The target was an OmpA family protein from Pseudomonadota, possibly a single domain of it. Its binding site spanned a helix, the strands beside it and a neighboring loop. All structures and effects on binding described here were model predictions, and experiments might tell a different story.

Target sequence: MRAASASDIYFDTNEATLTPKSDAALAEMAKLLSDNPDIDVYIVGHTDTVGGYDFNLDLSRRRAQAVVDALVGSHGVSADRVVPAGVGPLAPVASNATGDGQARNRRVELVER

Starting minibinder, 76 residues: MTPFERLERFAREAGMSLSEFLRAIALSLIREARARGEEVSTPEEFLASPEHRREFRELVAEIVEVVEAIERRRAQ

Computed backbone of the complex, before any changes:
């Protein structure tokens, strides 16, 4: 069965800290994993293109870790089902030439393994 | 095709030479190493250790695997 995707989690510039506005997306991710017990996922952090790649790779990995920590610690997800990863700005979903596109790229998404 | 060859495409798309891209990956790992108390500051210093070379290769492979997983999903 094809699972519905969960909403992405968004971050402000240079932020890796979750805020309460991420709570709904976190619950969606947890529900997706609960509803699909035979999948494992990457939790993938992303950035826009502002700043150096080394900084953005580190930031994206920290964003992913924050989401994994919340899923495992607060939503009962087994740690072996979720692997944090960061790819910096390598996989944008929107143009980095606009502020709105940059905001869409500052995200964490769930990707089936 | 090796993870190295796939990574060359990613570097080019990011506007970097492969050398610049690999250096940036090493610098990211140096940040993590320093956060855990290691005394290391340059990619050359970092990659002198077999353990750090394994860490570097693992991160390169992970980036490739994850970006390609995302691309496969988008093609569906």
């Amino acid at each position: 069965m094809r699972a519905a995707s969960a909403s992405d989690i968004y971050f402000d510039t240079n932020e890796a800290t979750l805020t309460p506005k991420s709570d709904a997306a976190l619950a969606e991710m947890a529900k997706l994993l609960s509803d699909n017990p035979d999948i494992d996922v990457y939790i993938v952090g992303h950035t826009d293109t502002v700043g150096g790649y080394d900084f953005n790779l580190d930031l994206s990995r920290r964003r992913a870790q924050a989401v994994v920590d919340a899923l495992v610690g607060s939503h009962g997800v087994s740690a072996d089902r979720v692997v944090p990863a960061g790819v910096g700005p390598l996989a944008p979903v929107a143009s980095n030439a606009t502020g709105d596109g940059q905001a869409r790229n500052r995200r964490v998404e769930l990707v089936e393994r | 095709m090796t993870p190295f060859e796939r990574l060359e495409r990613f570097a080019r798309e990011a506007g970097m030479s492969l050398s610049e891209f690999l250096r940036a990956i090493a610098l990211s790992l140096i940040r993590e190493a320093r956060a855990r108390g290691e005394e290391v500051s340059t990619p050359e210093e970092f990659l002198a250790s077999p353990e750090h070379r394994r860490e570097f290769r693992e991160l390169v492979a992970e980036i490739v695997e994850v970006v390609e997983a995302i691309e496969r999903r988008r093609a569906q």

The target's helix presented Tyr53, Asp54, Leu57, Asp58 and Arg61, mainly to binder helix 2. Its strands offered Tyr42, Val44, Glu109 and Val111 to binder helix 4, and the loop carried Leu90. Each variant was made from the best design so far, the incumbent, and compared with it. All substitutions were in the binder.

The first variant, Ile25Val, shortened a helix 2 side chain that rested on target Leu57. Predicted binding was essentially unchanged, and the starting design remained the incumbent. Valine still reached Leu57, so the extra carbon of isoleucine appeared dispensable, although a few neighboring contacts were lost.

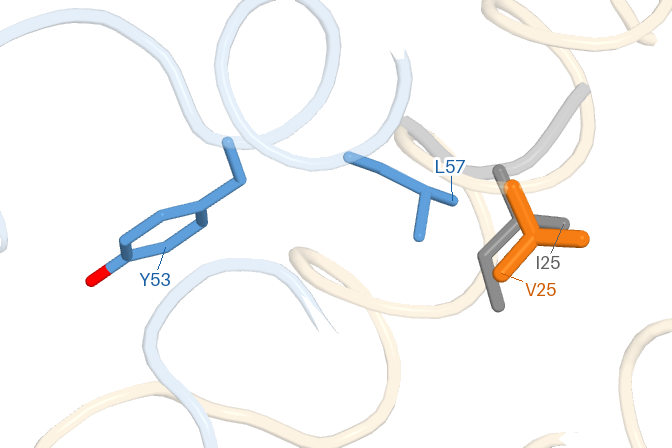
Ile25Val near Tyr53 and Leu57, with the old side chain in gray, the new one in orange and target residues in blue. The close-ups each come from a single predicted structure, whose polar contacts are dashed; the description keeps to bonds found in a majority of the models.

Arg73Gln replaced a helix 4 arginine that formed a salt bridge with target Glu109 and a hydrogen bond to the backbone of Leu110. This was predicted to improve binding, and the variant became the incumbent. Glutamine gave up the salt bridge but bonded to the backbones of both Leu110 and Glu112, while lying against target Met1 and Val111. Binder Val66 and Ala69 also gained contacts, with target Ala85 and Tyr42 respectively. An amide suits exposed backbone groups, and helix 4 may have settled more closely as a result.

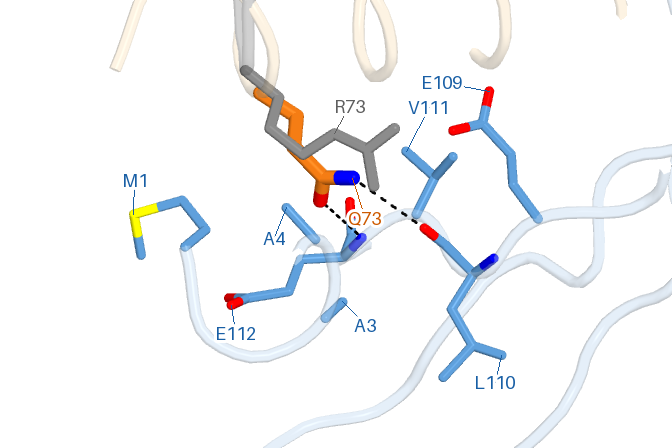
Arg73Gln with target Met1, Glu109, Leu110, Val111 and Glu112.

Arg74Gly removed the next side chain, which hydrogen-bonded to the backbones of target Ala91 and Pro92 but lay near the like-charged Arg107. The variant was predicted to bind more weakly and was dropped. Glycine made no lasting contact. The lost bonds probably outweighed any relief from repulsion, and glycine may also have loosened the helix.

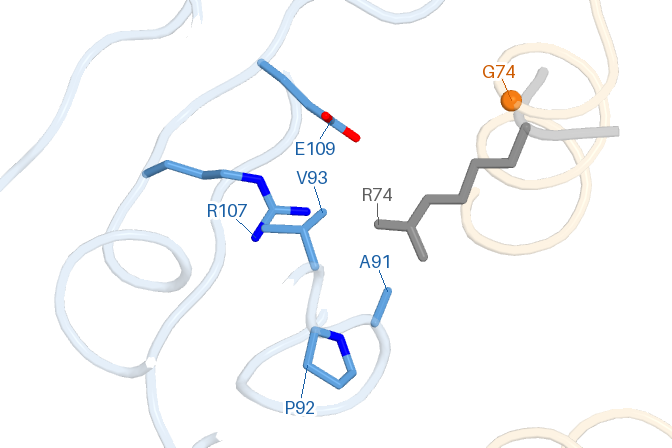
Arg74Gly with target Ala91, Pro92 and Arg107.

In Leu59Met, the original helix 4 residue leaned on target Arg61. The predicted effect was neutral, so the incumbent stayed. Methionine touched target Leu57 instead, and contacts gained around target Pro89 and Leu90 were perhaps offset by others lost along binder helix 2.

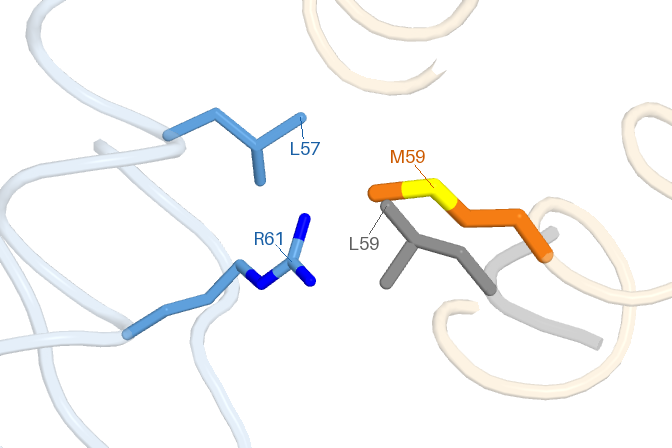
Leu59Met with target Leu57 and Arg61.

Arg6Lys + Ser28Val + Gln73Arg changed three helices at once. Arg6 had no persistent target contact, Ser28 touched target Asp54 and Leu57 and bonded to the backbone of Asp58, and Gln73 held the backbone bonds described above. The combination was predicted to bind more tightly and became the incumbent.

Lys6 also stayed clear of the target, while Arg73 recovered its bridge to Glu109. Val28 fitted against target Leu57, Asp58 and Arg61, and binder Leu7, Ala14 and Met16 gained contacts with the Pro89–Leu90 loop. A nonpolar group covering Leu57 and the carbon stems of its charged neighbors was a plausible source of the gain, but valine was never tested alone.

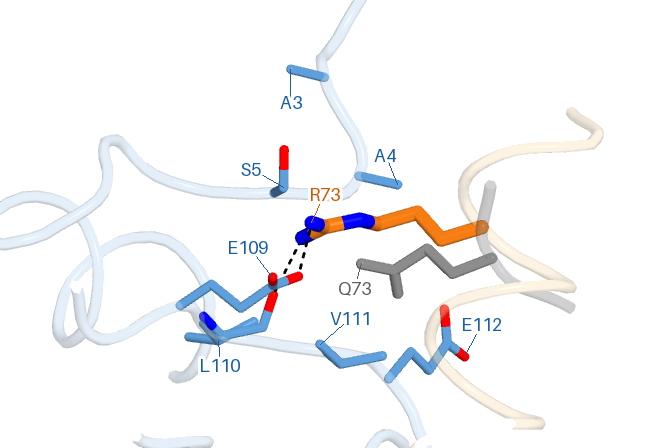
Gln73Arg with target Glu109, Leu110, Val111 and Glu112.

Leu7Phe + Arg31Thr + Arg74Lys altered a leucine touching target Leu90, an arginine paired with target Asp54 and Asp58, and the arginine bonded to the Ala91–Pro92 backbone. By the model, this variant was much less likely to bind, and it was discarded. No reliable binding arrangement emerged, so its contacts could not be read. Crowding at Leu90 and weakened polar contacts were both possible causes.

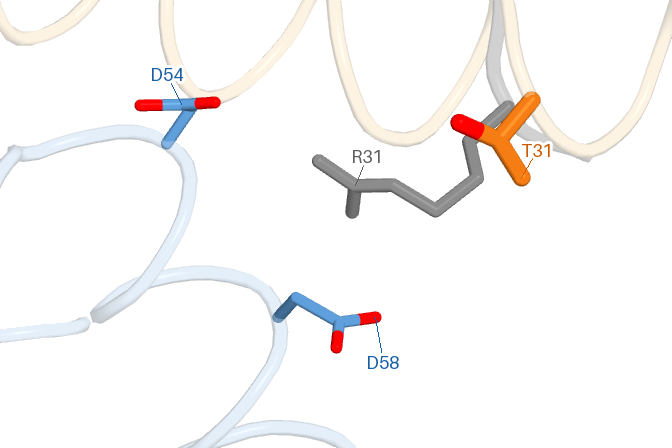
Arg31Thr with target Asp54 and Asp58, the variant overlaid on the earlier design's pose.

Ile70Val trimmed a helix 4 residue lying against target Glu109 and Val111. The model found little difference in binding, and the incumbent was retained. Valine touched Val44, His46 and Glu109, while binder Ala69 picked up Val111 and binder Arg73 reached target Ala6 and Asp8. The strand surface seemed to accommodate either branched side chain.

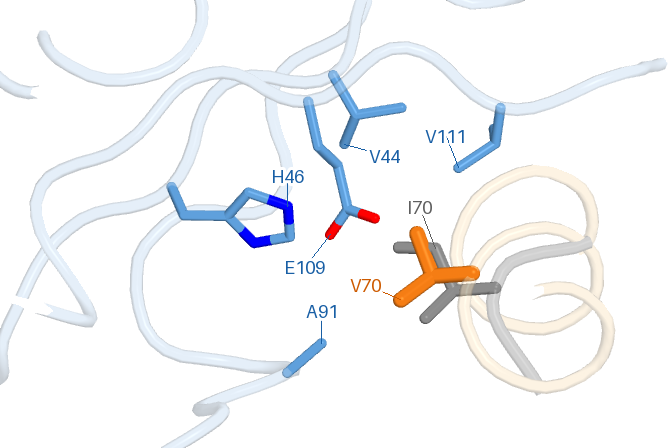
Ile70Val with target Val44, His46, Glu109 and Val111.

Leu27Arg put a positive charge in helix 2 where leucine had touched target Asp54. Predicted binding held level, leaving the incumbent in place. Arginine lay against Asp54 without forming a salt bridge, a reminder that nearby opposite charges need suitable geometry to pair.

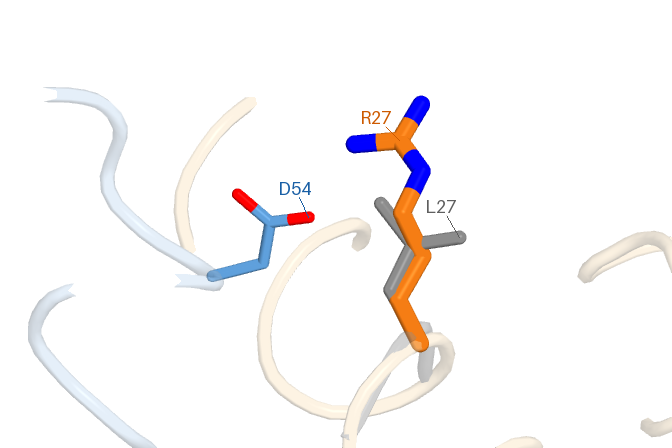
Leu27Arg with target Asp54.

Phe10Trp + Ala69Val + Ile70Arg enlarged three residues, which had contacted target Leu90, Tyr42, and Glu109 with Val111, respectively. This was predicted to impair binding severely, and none was kept. The model could not place the binder with confidence. Added bulk may have obstructed the fit, and a charge at position 70 may have suited the largely nonpolar strand surface poorly, but the effects could not be separated.

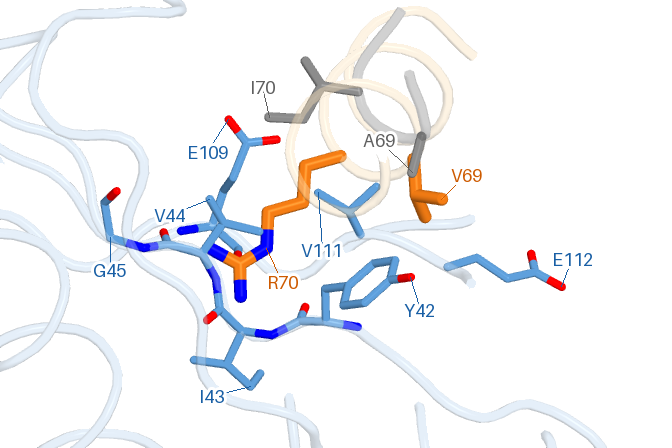
Ile70Arg and Ala69Val with target Tyr42, Val44, Glu109 and Val111, the variant overlaid on the earlier design's pose.

In Phe21Tyr + Ala24Val + Leu59Met, the phenylalanine had bridged target Tyr53 and Leu90, the alanine had met Tyr53 and Asp54, and the leucine had touched Arg61. The predicted effect was strongly negative, and the variant was rejected. The binder docked differently, with Tyr21 at target Val87 and the Leu90 backbone, Val24 at Val111 and Met59 at Ala91. Since Leu59Met alone had been neutral earlier, suspicion fell on the added hydroxyl at 21 or the bulk at 24.

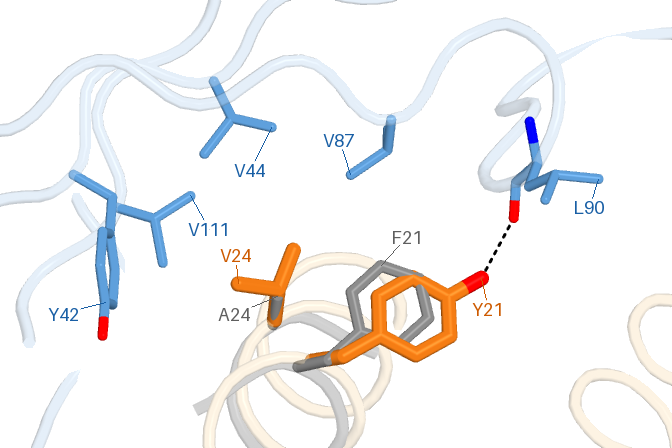
Phe21Tyr and Ala24Val with target Val87, Leu90 and Val111, the old binder overlaid on the new pose.

Met16Leu + Val28Leu + Arg31Ala changed a loop methionine touching target Tyr53, Pro89 and Leu90, the valine on the target helix, and the arginine bridging Asp54 and Asp58. The variant was about as likely to bind as the incumbent, by the model, and did not replace it. Leu16 kept all three partners, Leu28 retained Leu57 and Arg61, and Ala31 lost contact. The salt bridges thus appeared expendable, at least in this combination.

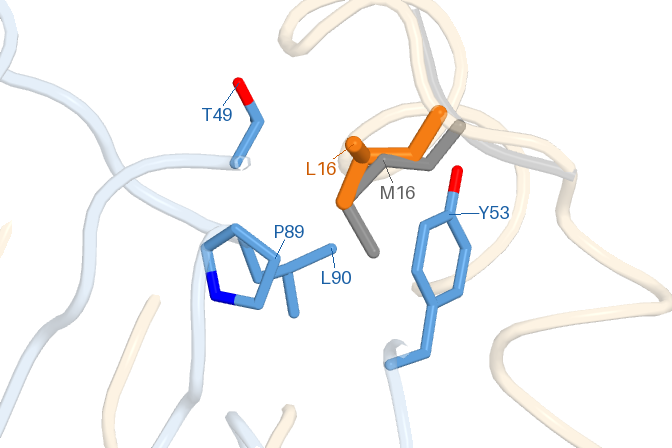
Met16Leu with target Tyr53, Pro89 and Leu90.

Glu65Gln neutralized a helix 4 residue that hydrogen-bonded to target Tyr42. No appreciable change in binding was predicted, and the incumbent stood. Glutamine only grazed Tyr42, suggesting that the bond contributed little, as is common where water competes for polar groups.

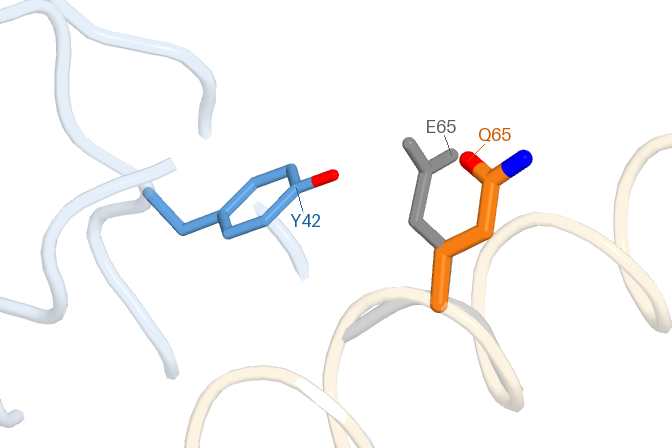
Glu65Gln with target Tyr42.

Ala14Ser + Phe21Asn + Glu65Phe replaced two nonpolar residues on target Leu90, one of which also touched Tyr53, along with the glutamate bonded to Tyr42. The variant was predicted to bind far worse and was set aside. Ser14 bonded to the target's Pro89 backbone, Asn21 bonded to Tyr53 while still touching Leu90, and Phe65 lay against Tyr42. However, binder Leu7 and Val67 left Leu90, and binder Ser17 lost its backbone bond to Tyr53. The new hydrogen bonds probably could not repay the loss of nonpolar cover, though Phe65 may have shared responsibility.

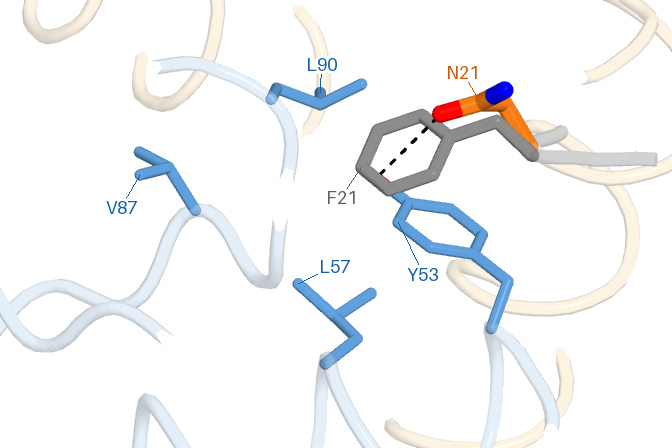
Phe21Asn with target Tyr53, Leu57, Val87 and Leu90.

Met16His + Leu27Phe + Glu65Tyr introduced rings at positions that had contacted the target's Tyr53–Pro89–Leu90 patch, Asp54 and Tyr42, respectively. Predicted binding was much weaker, so the incumbent remained. His16 kept only Tyr53, Phe27 scarcely reached Asp54, and Tyr65 met Tyr42 and Arg113. Binder Leu7 and Ala14 slipped off Leu90, and the Ser17 bond vanished again. Polar histidine may have suited the patch less well than methionine or leucine, but this variant also shared an aromatic residue at 65 with the previous one.

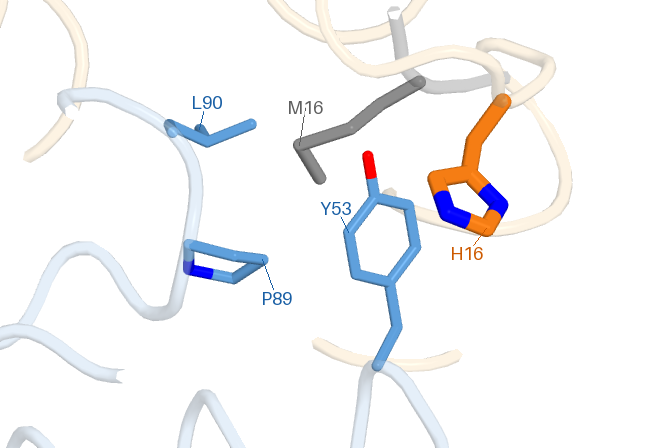
Met16His with target Tyr53, Pro89 and Leu90.

Phe10Leu + Ser17Thr + Val67Thr altered two residues touching target Leu90 and the loop serine whose backbone bonded to Tyr53. The predicted effect was negative, and the substitutions were not carried forward. Leu10 still reached Leu90, but Thr17 lost contact and Thr67 shifted to target Val87. Binder Leu7 and Ala14 also left Leu90, so thinner packing around that leucine was again a likely factor.

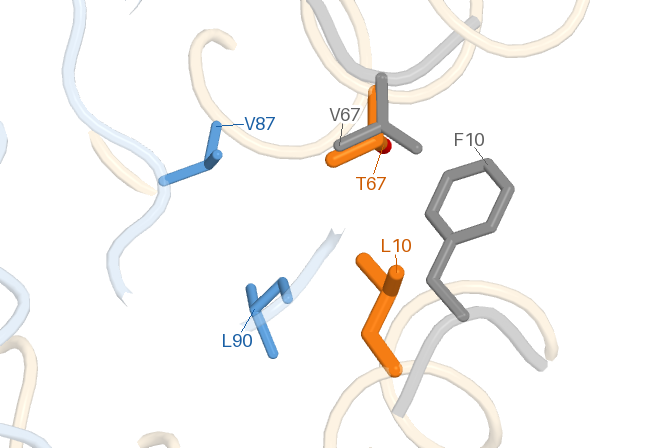
Val67Thr and Phe10Leu with target Val87 and Leu90.

In Glu20Asp + Val28Ile + Glu62Pro, Glu20 had rested on target Tyr53, Val28 on Leu57, Asp58 and Arg61, and Glu62 had only brushed Arg61, Pro84 and Ala85. The variant was predicted to bind far more weakly and was abandoned. Asp20 kept Tyr53, Ile28 touched only Leu57, and Pro62 made no stable contact. Binder Ile25 lost Leu57, and binder Arg31 lost Asp58. Proline lacks the backbone NH that a helix needs, so distortion of helix 4 was a reasonable, unproven explanation.

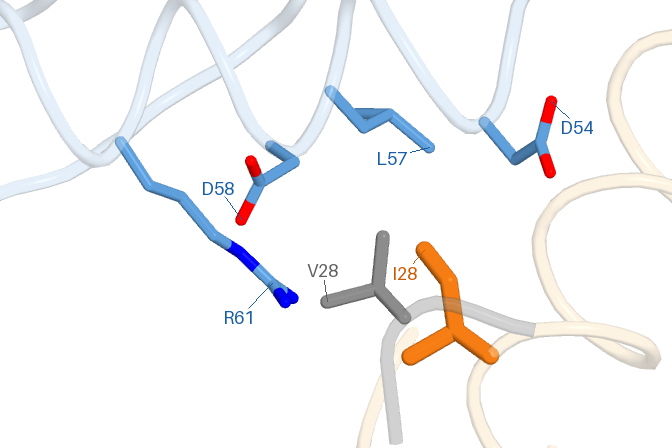
Val28Ile with target Asp54, Leu57, Asp58 and Arg61.

Glu20His changed only the helix 2 glutamate lying against target Tyr53. Binding was predicted to be much the same, and the incumbent was kept. Histidine maintained the contact, suggesting that this position did not require a negative charge.

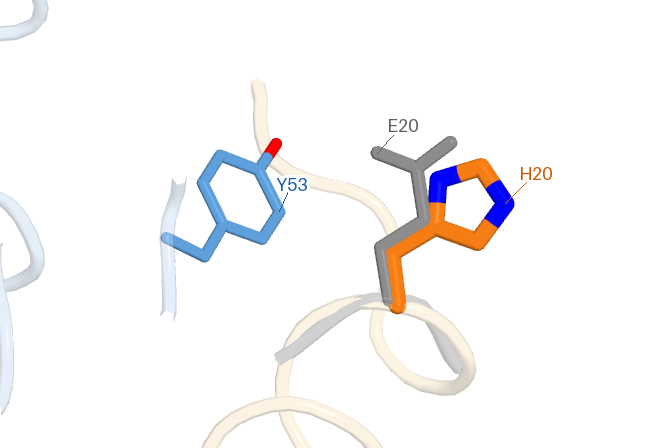
Glu20His with target Tyr53.

The best design overall was therefore the one produced by Arg6Lys + Ser28Val + Gln73Arg. It had a confidently modelled interface and was predicted to bind far better than the start. Because position 73 had returned to arginine, it differed from the start only by Arg6Lys + Ser28Val, and of these only Val28 touched the target.

Final sequence: MTPFEKLERFAREAGMSLSEFLRAIALVLIREARARGEEVSTPEEFLASPEHRREFRELVAEIVEVVEAIERRRAQ

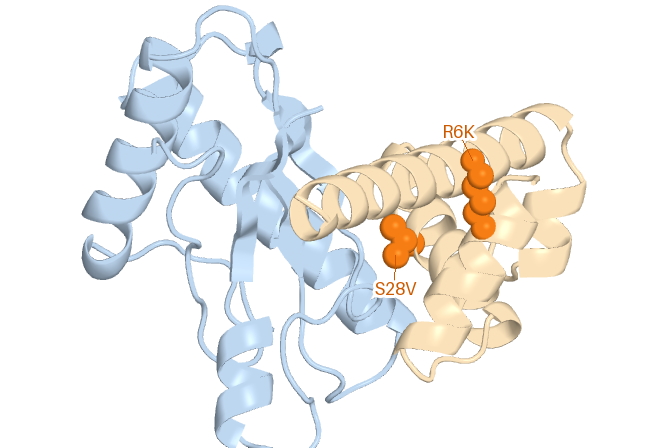
The final complex, with the target in pale blue, the binder in pale orange and the side chains that differ from the start as orange spheres.

Taken together, the predictions favored a binder that enclosed target Leu90 and Tyr53 with nonpolar side chains: Leu7, Phe10, Ala14, Phe21, Val67 and methionine or leucine at 16, supported by the Ser17 backbone bond. Against target Leu57, they favored aliphatic residues, with isoleucine or valine at 25 and valine at 28, where leucine was also tolerated in combination. On the target's strands, they favored compact nonpolar residues at 66, 69 and 70, arginine or glutamine at 73 to bond with exposed backbone, and Arg74 for the backbone of Ala91 and Pro92. Charge appeared to matter less at binder positions 20, 27, 31 and 65.

The clearest single change to avoid was glycine at 74. On the weaker evidence of combined substitutions, the predictions also disfavored polar replacements around target Leu90, extra bulk at closely packed binder positions such as 10, 24 and 69, aromatic residues at 65, a charge at 70 and proline within helix 4.